# Designing a minibinder against an ASCH domain-containing protein

The target was an ASCH domain-containing protein from Bacillaceae.

Target sequence: MEHTMRLNETPFYSMKSGRKKVEVRLNDEKRRRVKVGDTITFTKIPEGNETLTVEVISLKQYSSFKEMYENIPASDFDAVGSSIGEMVEQTYQIYSPEKEKEWGTLAIIIRLMDGKSHKY

Starting binder sequence: SLSREEQVRYLREVAKLAEPEYEYALKILIKRGGSFAAGIRFLRDAAQSEGNPELAAAVRELEALQ

Every structure and binding outcome described here was computed, and none was measured.

## Candidate 1

The binder's Ala25 was changed to Tyr, Leu29 to Phe and Phe42 to Met. This variant's predicted grip on the target was looser than that of the starting design, which remained the current lead.

Ala25 and Phe42 had rested against the target's Ile45 and Pro46, with Leu29 also touching Pro46. The variant could not be placed reliably on the target. Larger rings may have crowded this hydrophobic patch, though no single change could be blamed.

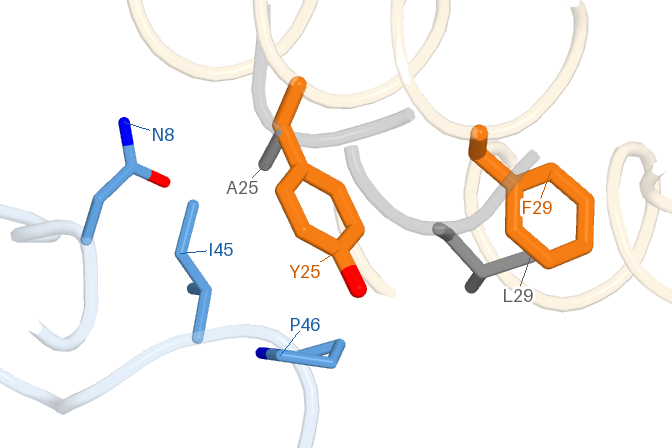
Ala25 to Tyr and Leu29 to Phe near the target's Asn8, Ile45 and Pro46, with old side chains gray, new ones orange and target residues blue. Each close-up shows one of several predicted models, with close polar atoms joined by dashes; the description keeps to bonds found in a majority of the models.

## Candidate 2

The binder's Glu21 went to Tyr, Ala25 to Lys and Ser49 to Gln. Set against the current lead, the variant was predicted to bind far more weakly.

Glu21 had formed a salt bridge with the target's Arg25 and a hydrogen bond to its Tyr95, while Ser49 had hydrogen-bonded to the target's Arg6. No dependable binding arrangement emerged. Losing the salt bridge and putting a charged lysine against a hydrophobic patch were both plausible causes.

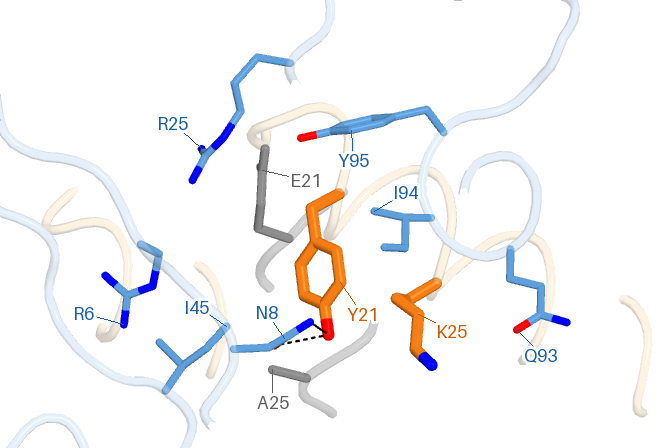
Glu21 to Tyr and Ala25 to Lys, with target residues including Arg25, Ile45 and Tyr95.

## Candidate 3

With Asp45 to Glu applied to the binder, predicted binding was roughly maintained. Neither side chain made a lasting contact with the target from this site on helix 3, so lengthening the acid probably mattered little. The change was not kept.

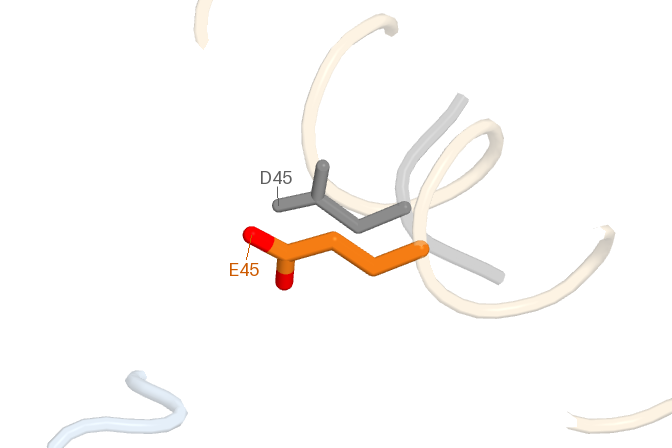
Asp45 to Glu, with no target residue near enough to be drawn.

## Candidate 4

With Pro20 to Met, Phe42 to Asp and Ser49 to Glu introduced, the binder's computed affinity fell sharply.

Pro20 had nestled against the target's Ile94 and Tyr95, and Phe42 against its Ile45 and Pro46. The variant's position on the target was uncertain. An acid at 49 might have suited the target's Arg6, but any benefit was perhaps outweighed by replacing a rigid proline or bringing a charge to a nonpolar surface.

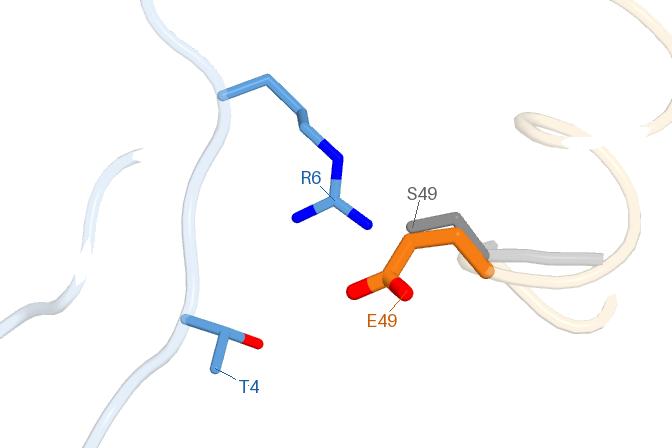
Ser49 to Glu near the target's Thr4 and Arg6, with the variant laid onto the earlier design's pose.

## Candidate 5

The binder's Phe42 was changed to His, and its modelled grip was about as tight as before.

Histidine lay against the target's Ile45 and Pro46 as phenylalanine had, suggesting that either flat ring could serve. A salt bridge appeared between the binder's Asp45 and the target's Arg6, without evident benefit. The starting design stayed the current lead.

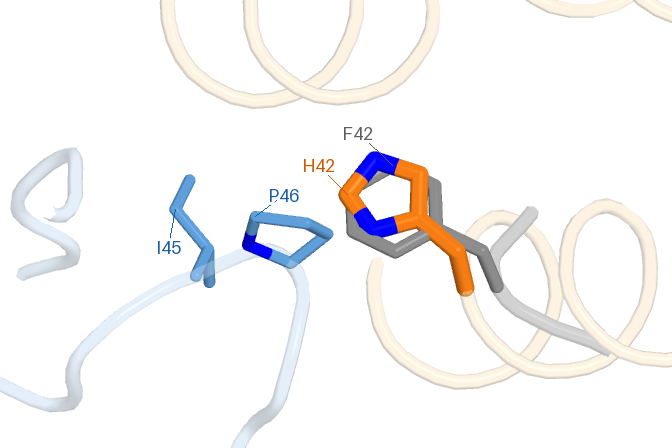
Phe42 to His beside the target's Ile45 and Pro46.

## Candidate 6

The binder's Glu19 went to Gln, Glu21 to Gln and Leu29 to Phe. Compared with the current lead, the variant was expected to bind much more weakly.

Glu19 had only grazed the target's Lys30 and Arg31, whereas Glu21 had paired with its Arg25. Glutamine has glutamate's shape without the charge needed for that pairing, which offered one explanation. A bulkier residue against the target's Pro46 offered another, and there was no trustworthy model of the complex to distinguish them.

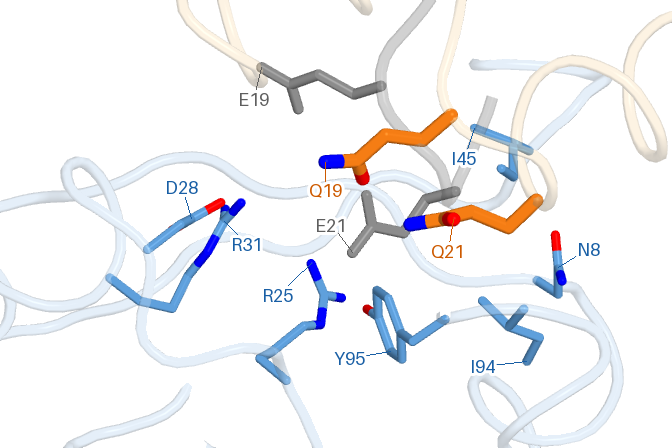
Glu21 to Gln and Glu19 to Gln, with target residues including Arg25, Asp28, Arg31 and Tyr95.

## Candidate 7

With Asp45 to Glu, Gln48 to Glu and Ser49 to Asp applied to the binder, predicted binding was enhanced. This candidate became the current lead, carrying all three changes forward.

Where Ser49 had offered the target's Arg6 a hydrogen bond, Asp49 formed a salt bridge, matching a carboxylate to the positive guanidinium group. Binder positions 45 and 48 had no persistent target contact before or after. The new bridge was thus a reasonable explanation, although Asp49 was never tested alone.

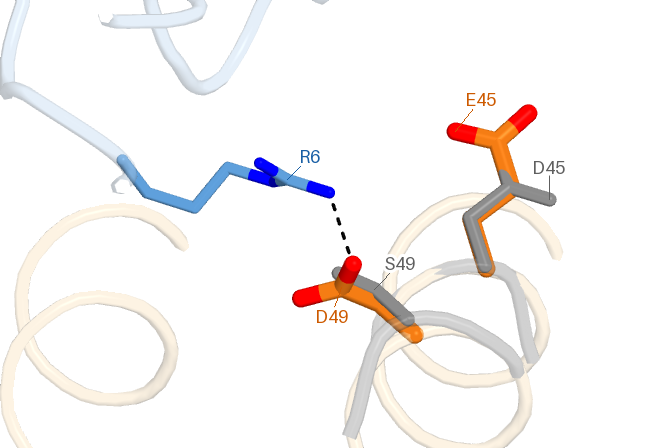
Ser49 to Asp and Asp45 to Glu, with the target's Arg6.

## Candidate 8

With Tyr22 to Leu, Tyr24 to Ser and Arg32 to Lys introduced, the binder's predicted affinity fell steeply.

Tyr22 had leaned on the target's Arg6 and Ile45, hydrogen-bonding to the arginine. Tyr24 had covered the target's Asn8, Gln93 and Ile94, and Arg32 had formed a salt bridge with its Glu9. The variant found no convincing placement. Lost aromatic surface may have contributed, but the changes could not be separated.

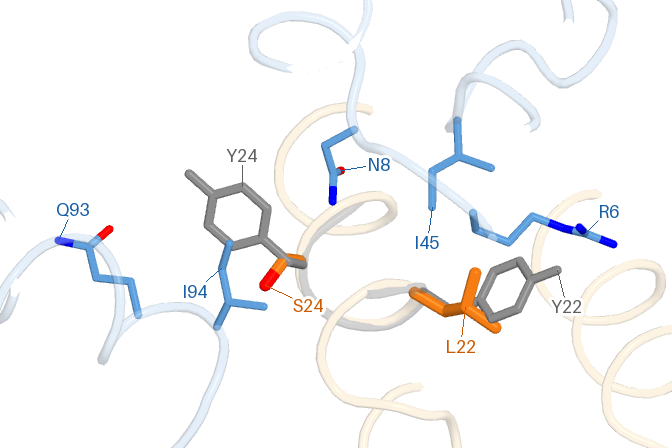
Tyr22 to Leu and Tyr24 to Ser, overlaid on the earlier design's pose, near the target's Arg6, Asn8, Ile45, Gln93 and Ile94.

## Candidate 9

The binder's Tyr24 alone was changed to Gln, and its computed grip was far looser than the current lead's.

This one change left the binder without a well-defined position on the target. Glutamine can form hydrogen bonds, but it lacks the broad ring that had lain across the target's Asn8, Gln93 and Ile94. That packing appeared central to the interface, consistent with the loss when serine occupied this site.

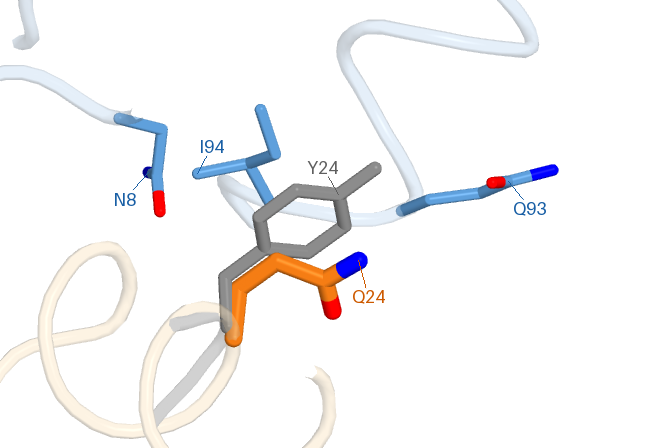
Tyr24 to Gln beside the target's Asn8, Gln93 and Ile94.

## Candidate 10

The binder's Glu21 went to Met, Lys27 to Thr and Phe42 to Trp. Relative to the current lead, modelled binding was far weaker.

Lys27 had merely brushed the target's Gln93. Methionine could not reproduce Glu21's polar bonds to the target's Arg25 and Tyr95, and tryptophan may have been too large for its Ile45 and Pro46 patch. The complex was too uncertain to show which mattered. Every replacement of Glu21 had accompanied a large predicted loss, though always alongside other changes.

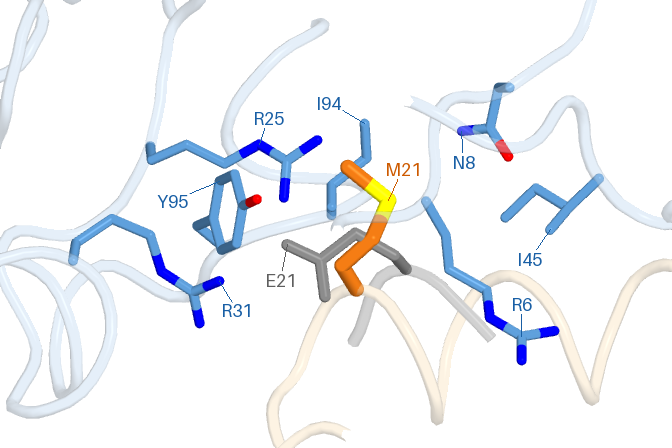
Glu21 to Met, with target residues including Asn8, Arg25 and Tyr95.

## Candidate 11

With Tyr10 to Lys, Tyr22 to Asp and Ala57 to Arg applied to the binder, predicted binding was greatly enhanced. All three changes passed into the new current lead.

Asp22 gave up tyrosine's contact with the target's Ile45 but stayed against its Arg6, now in a salt bridge. The binder's Glu21 also gained a backbone hydrogen bond to the target's Asn8. Positions 10 and 57 made no consistent target contact in either form, so position 22 was the likeliest contributor, though it was not isolated.

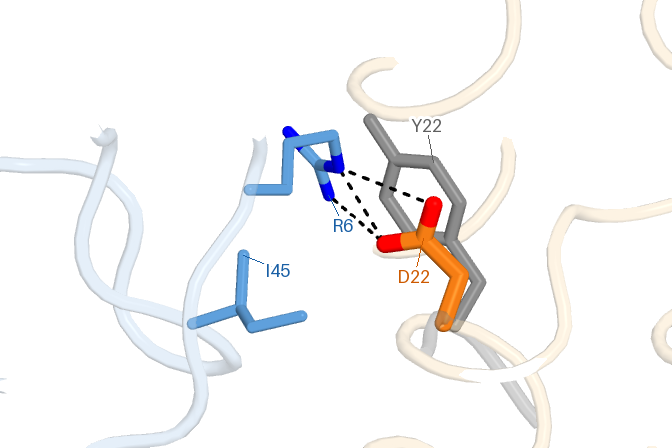
Tyr22 to Asp near the target's Arg6 and Ile45.

## Candidate 12

With Asp22 to Ser introduced, the binder's computed affinity held about steady, and the current lead kept Asp22.

Serine replaced the salt bridge to the target's Arg6 with a hydrogen bond. A charge at 22 therefore seemed dispensable. If this position drove the preceding gain, exchanging a bulky ring for a small polar group may have been what counted.

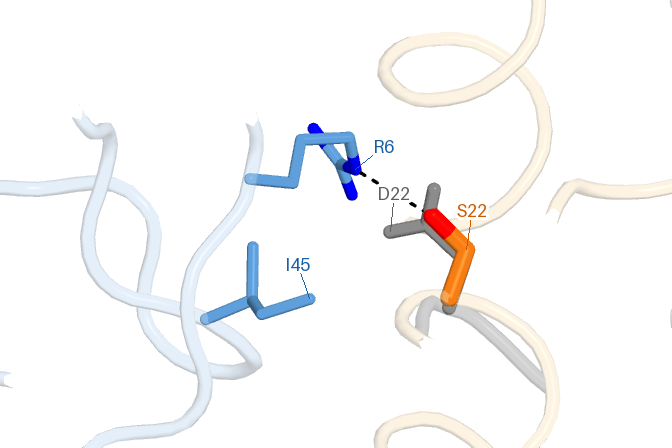
Asp22 to Ser near the target's Arg6 and Ile45.

## Candidate 13

The binder's Ala25 was changed to Gly, leaving its predicted grip neither clearly tighter nor looser. The change was not adopted.

Alanine had sat against the target's Ile45 and Pro46, which glycine scarcely reached. The target's Asn8 lost its packing with the binder's Tyr24 but gained a hydrogen bond with Glu21, which also came close to the binder's like-charged Glu23. Either these shifts offset each other, or the methyl group contributed little.

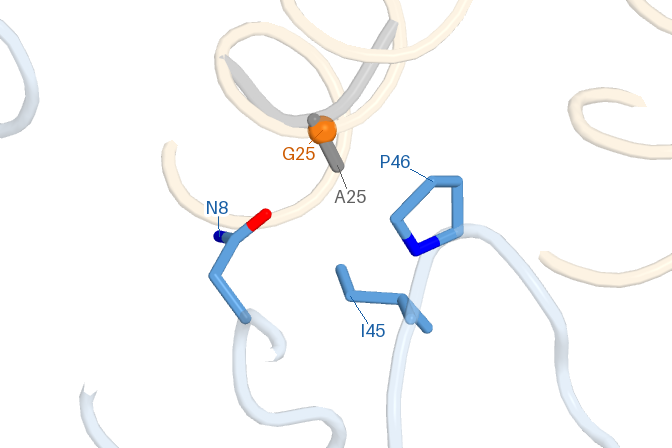
Ala25 to Gly beside the target's Asn8, Ile45 and Pro46.

## Candidate 14

The binder's Lys16 went to Glu, Asp22 to Asn and Ala37 to Glu. Against the current lead, the variant was predicted to bind more weakly.

Asn22 still touched the target's Arg6, with a hydrogen bond replacing the salt bridge, and the binder's Asp49 lost its bridge to that arginine too. Since serine had been tolerated, neutralizing position 22 seemed an insufficient explanation. The wider loss of pairing at Arg6 may have mattered, as may the added negative charge at 16 and 37, although neither site steadily touched the target.

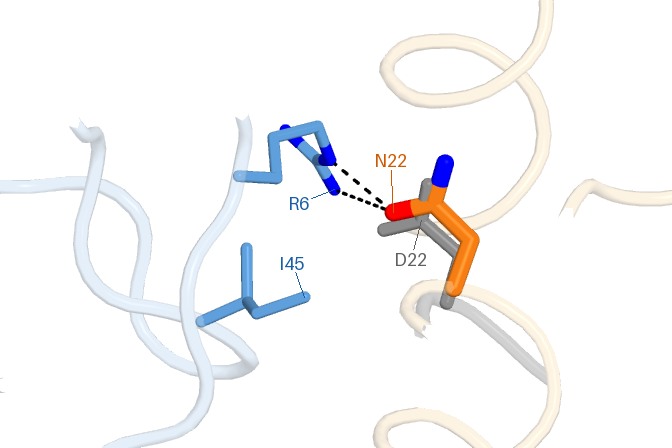
Asp22 to Asn near the target's Arg6 and Ile45.

## Candidate 15

With Phe42 to His applied to the current lead, modelled binding was enhanced, and the change was carried forward.

The ring still rested on the target's Ile45 and Pro46. Elsewhere, the binder's Tyr24 gained a hydrogen bond to the target's Gln90, and the binder's Arg41 gained one to the backbone of the target's Glu47. The smaller ring perhaps let the binder settle differently. The same change had been neutral in candidate 5, so its value apparently depended on the surrounding sequence.

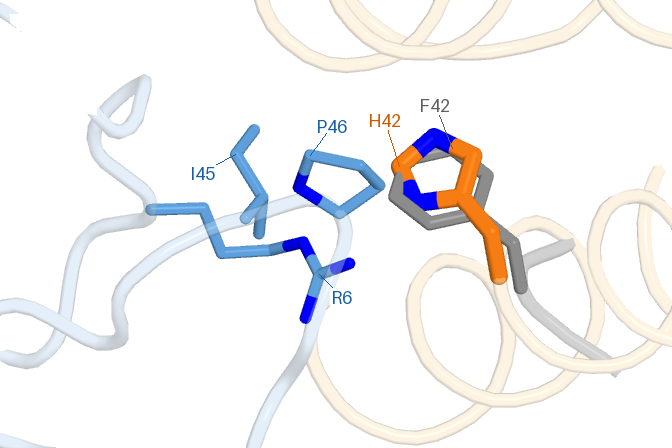
Phe42 to His with the target's Arg6, Ile45 and Pro46.

## Candidate 16

With Asp22 to Ser, Arg32 to Gln and Asp49 to Glu introduced, the binder's predicted affinity fell, and the current lead stood.

Ser22 hydrogen-bonded to the target's Arg6. Glu49 kept the salt bridge to that arginine and also reached the target's Thr4, Thr43 and Met5 backbone. However, Gln32 lost the bridge to the target's Glu9, and the binder's Glu50 lost its bridge to the target's Lys30. These losses may have outweighed both the added contacts and the relief of a like-charge approach between the binder's Glu19 and the target's Asp28.

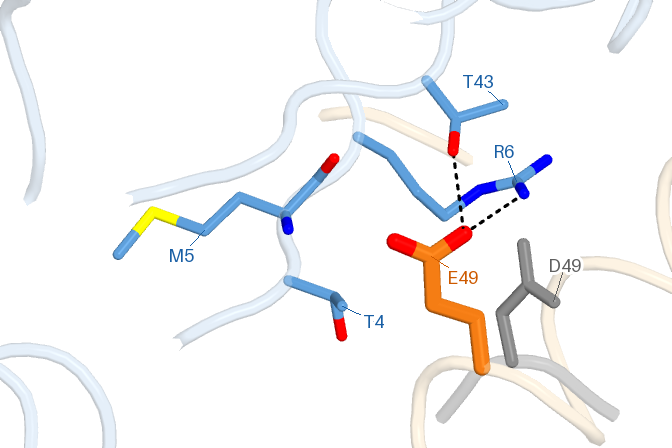
Asp49 to Glu near the target's Thr4, Met5, Arg6 and Thr43.

## The final design

Candidate 15 was the best overall, with predicted binding far stronger than at the start. It carried Tyr10 to Lys, Tyr22 to Asp, Phe42 to His, Asp45 to Glu, Gln48 to Glu, Ser49 to Asp and Ala57 to Arg.

Final binder sequence: SLSREEQVRKLREVAKLAEPEDEYALKILIKRGGSFAAGIRHLREAAEDEGNPELARAVRELEALQ

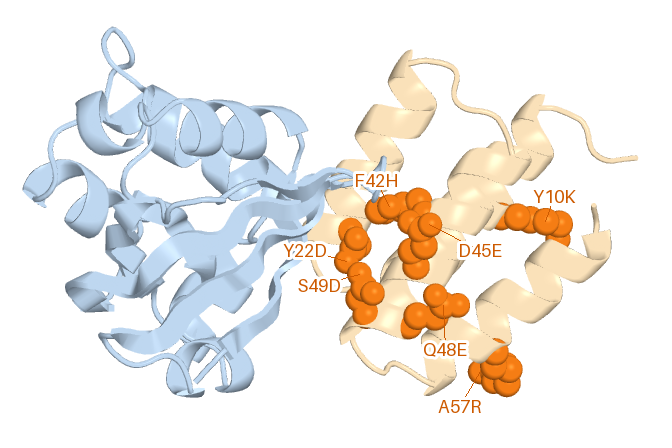
The whole final complex, with the target pale blue, the binder pale orange and side chains that differ from the start as orange spheres.

## What this target wants from a binder

The predictions favored an interface built on binder helix 2. The clearest requirement was Tyr24, with its ring against the target's Asn8, Gln93 and Ile94. Less direct evidence supported Glu21 facing the target's Arg25 and Tyr95, Pro20 against its Ile94 and Tyr95, and Arg32 opposite its Glu9.

Around the target's Arg6, they favored short polar binder residues: Asp at 49, and Asp or Ser at 22. Over the target's Ile45 and Pro46, they favored modest bulk, with Ala or Gly at 25, Leu at 29 and a flat ring at 42, where His surpassed Phe only in the later sequence.

The change most clearly disfavored was replacing Tyr24 with a nonaromatic polar residue. Removing the charge at 21 or 32, enlarging 25 or 29, and placing Met, Asp or Trp at 42 also accompanied weaker predicted binding, though only in combination with other changes.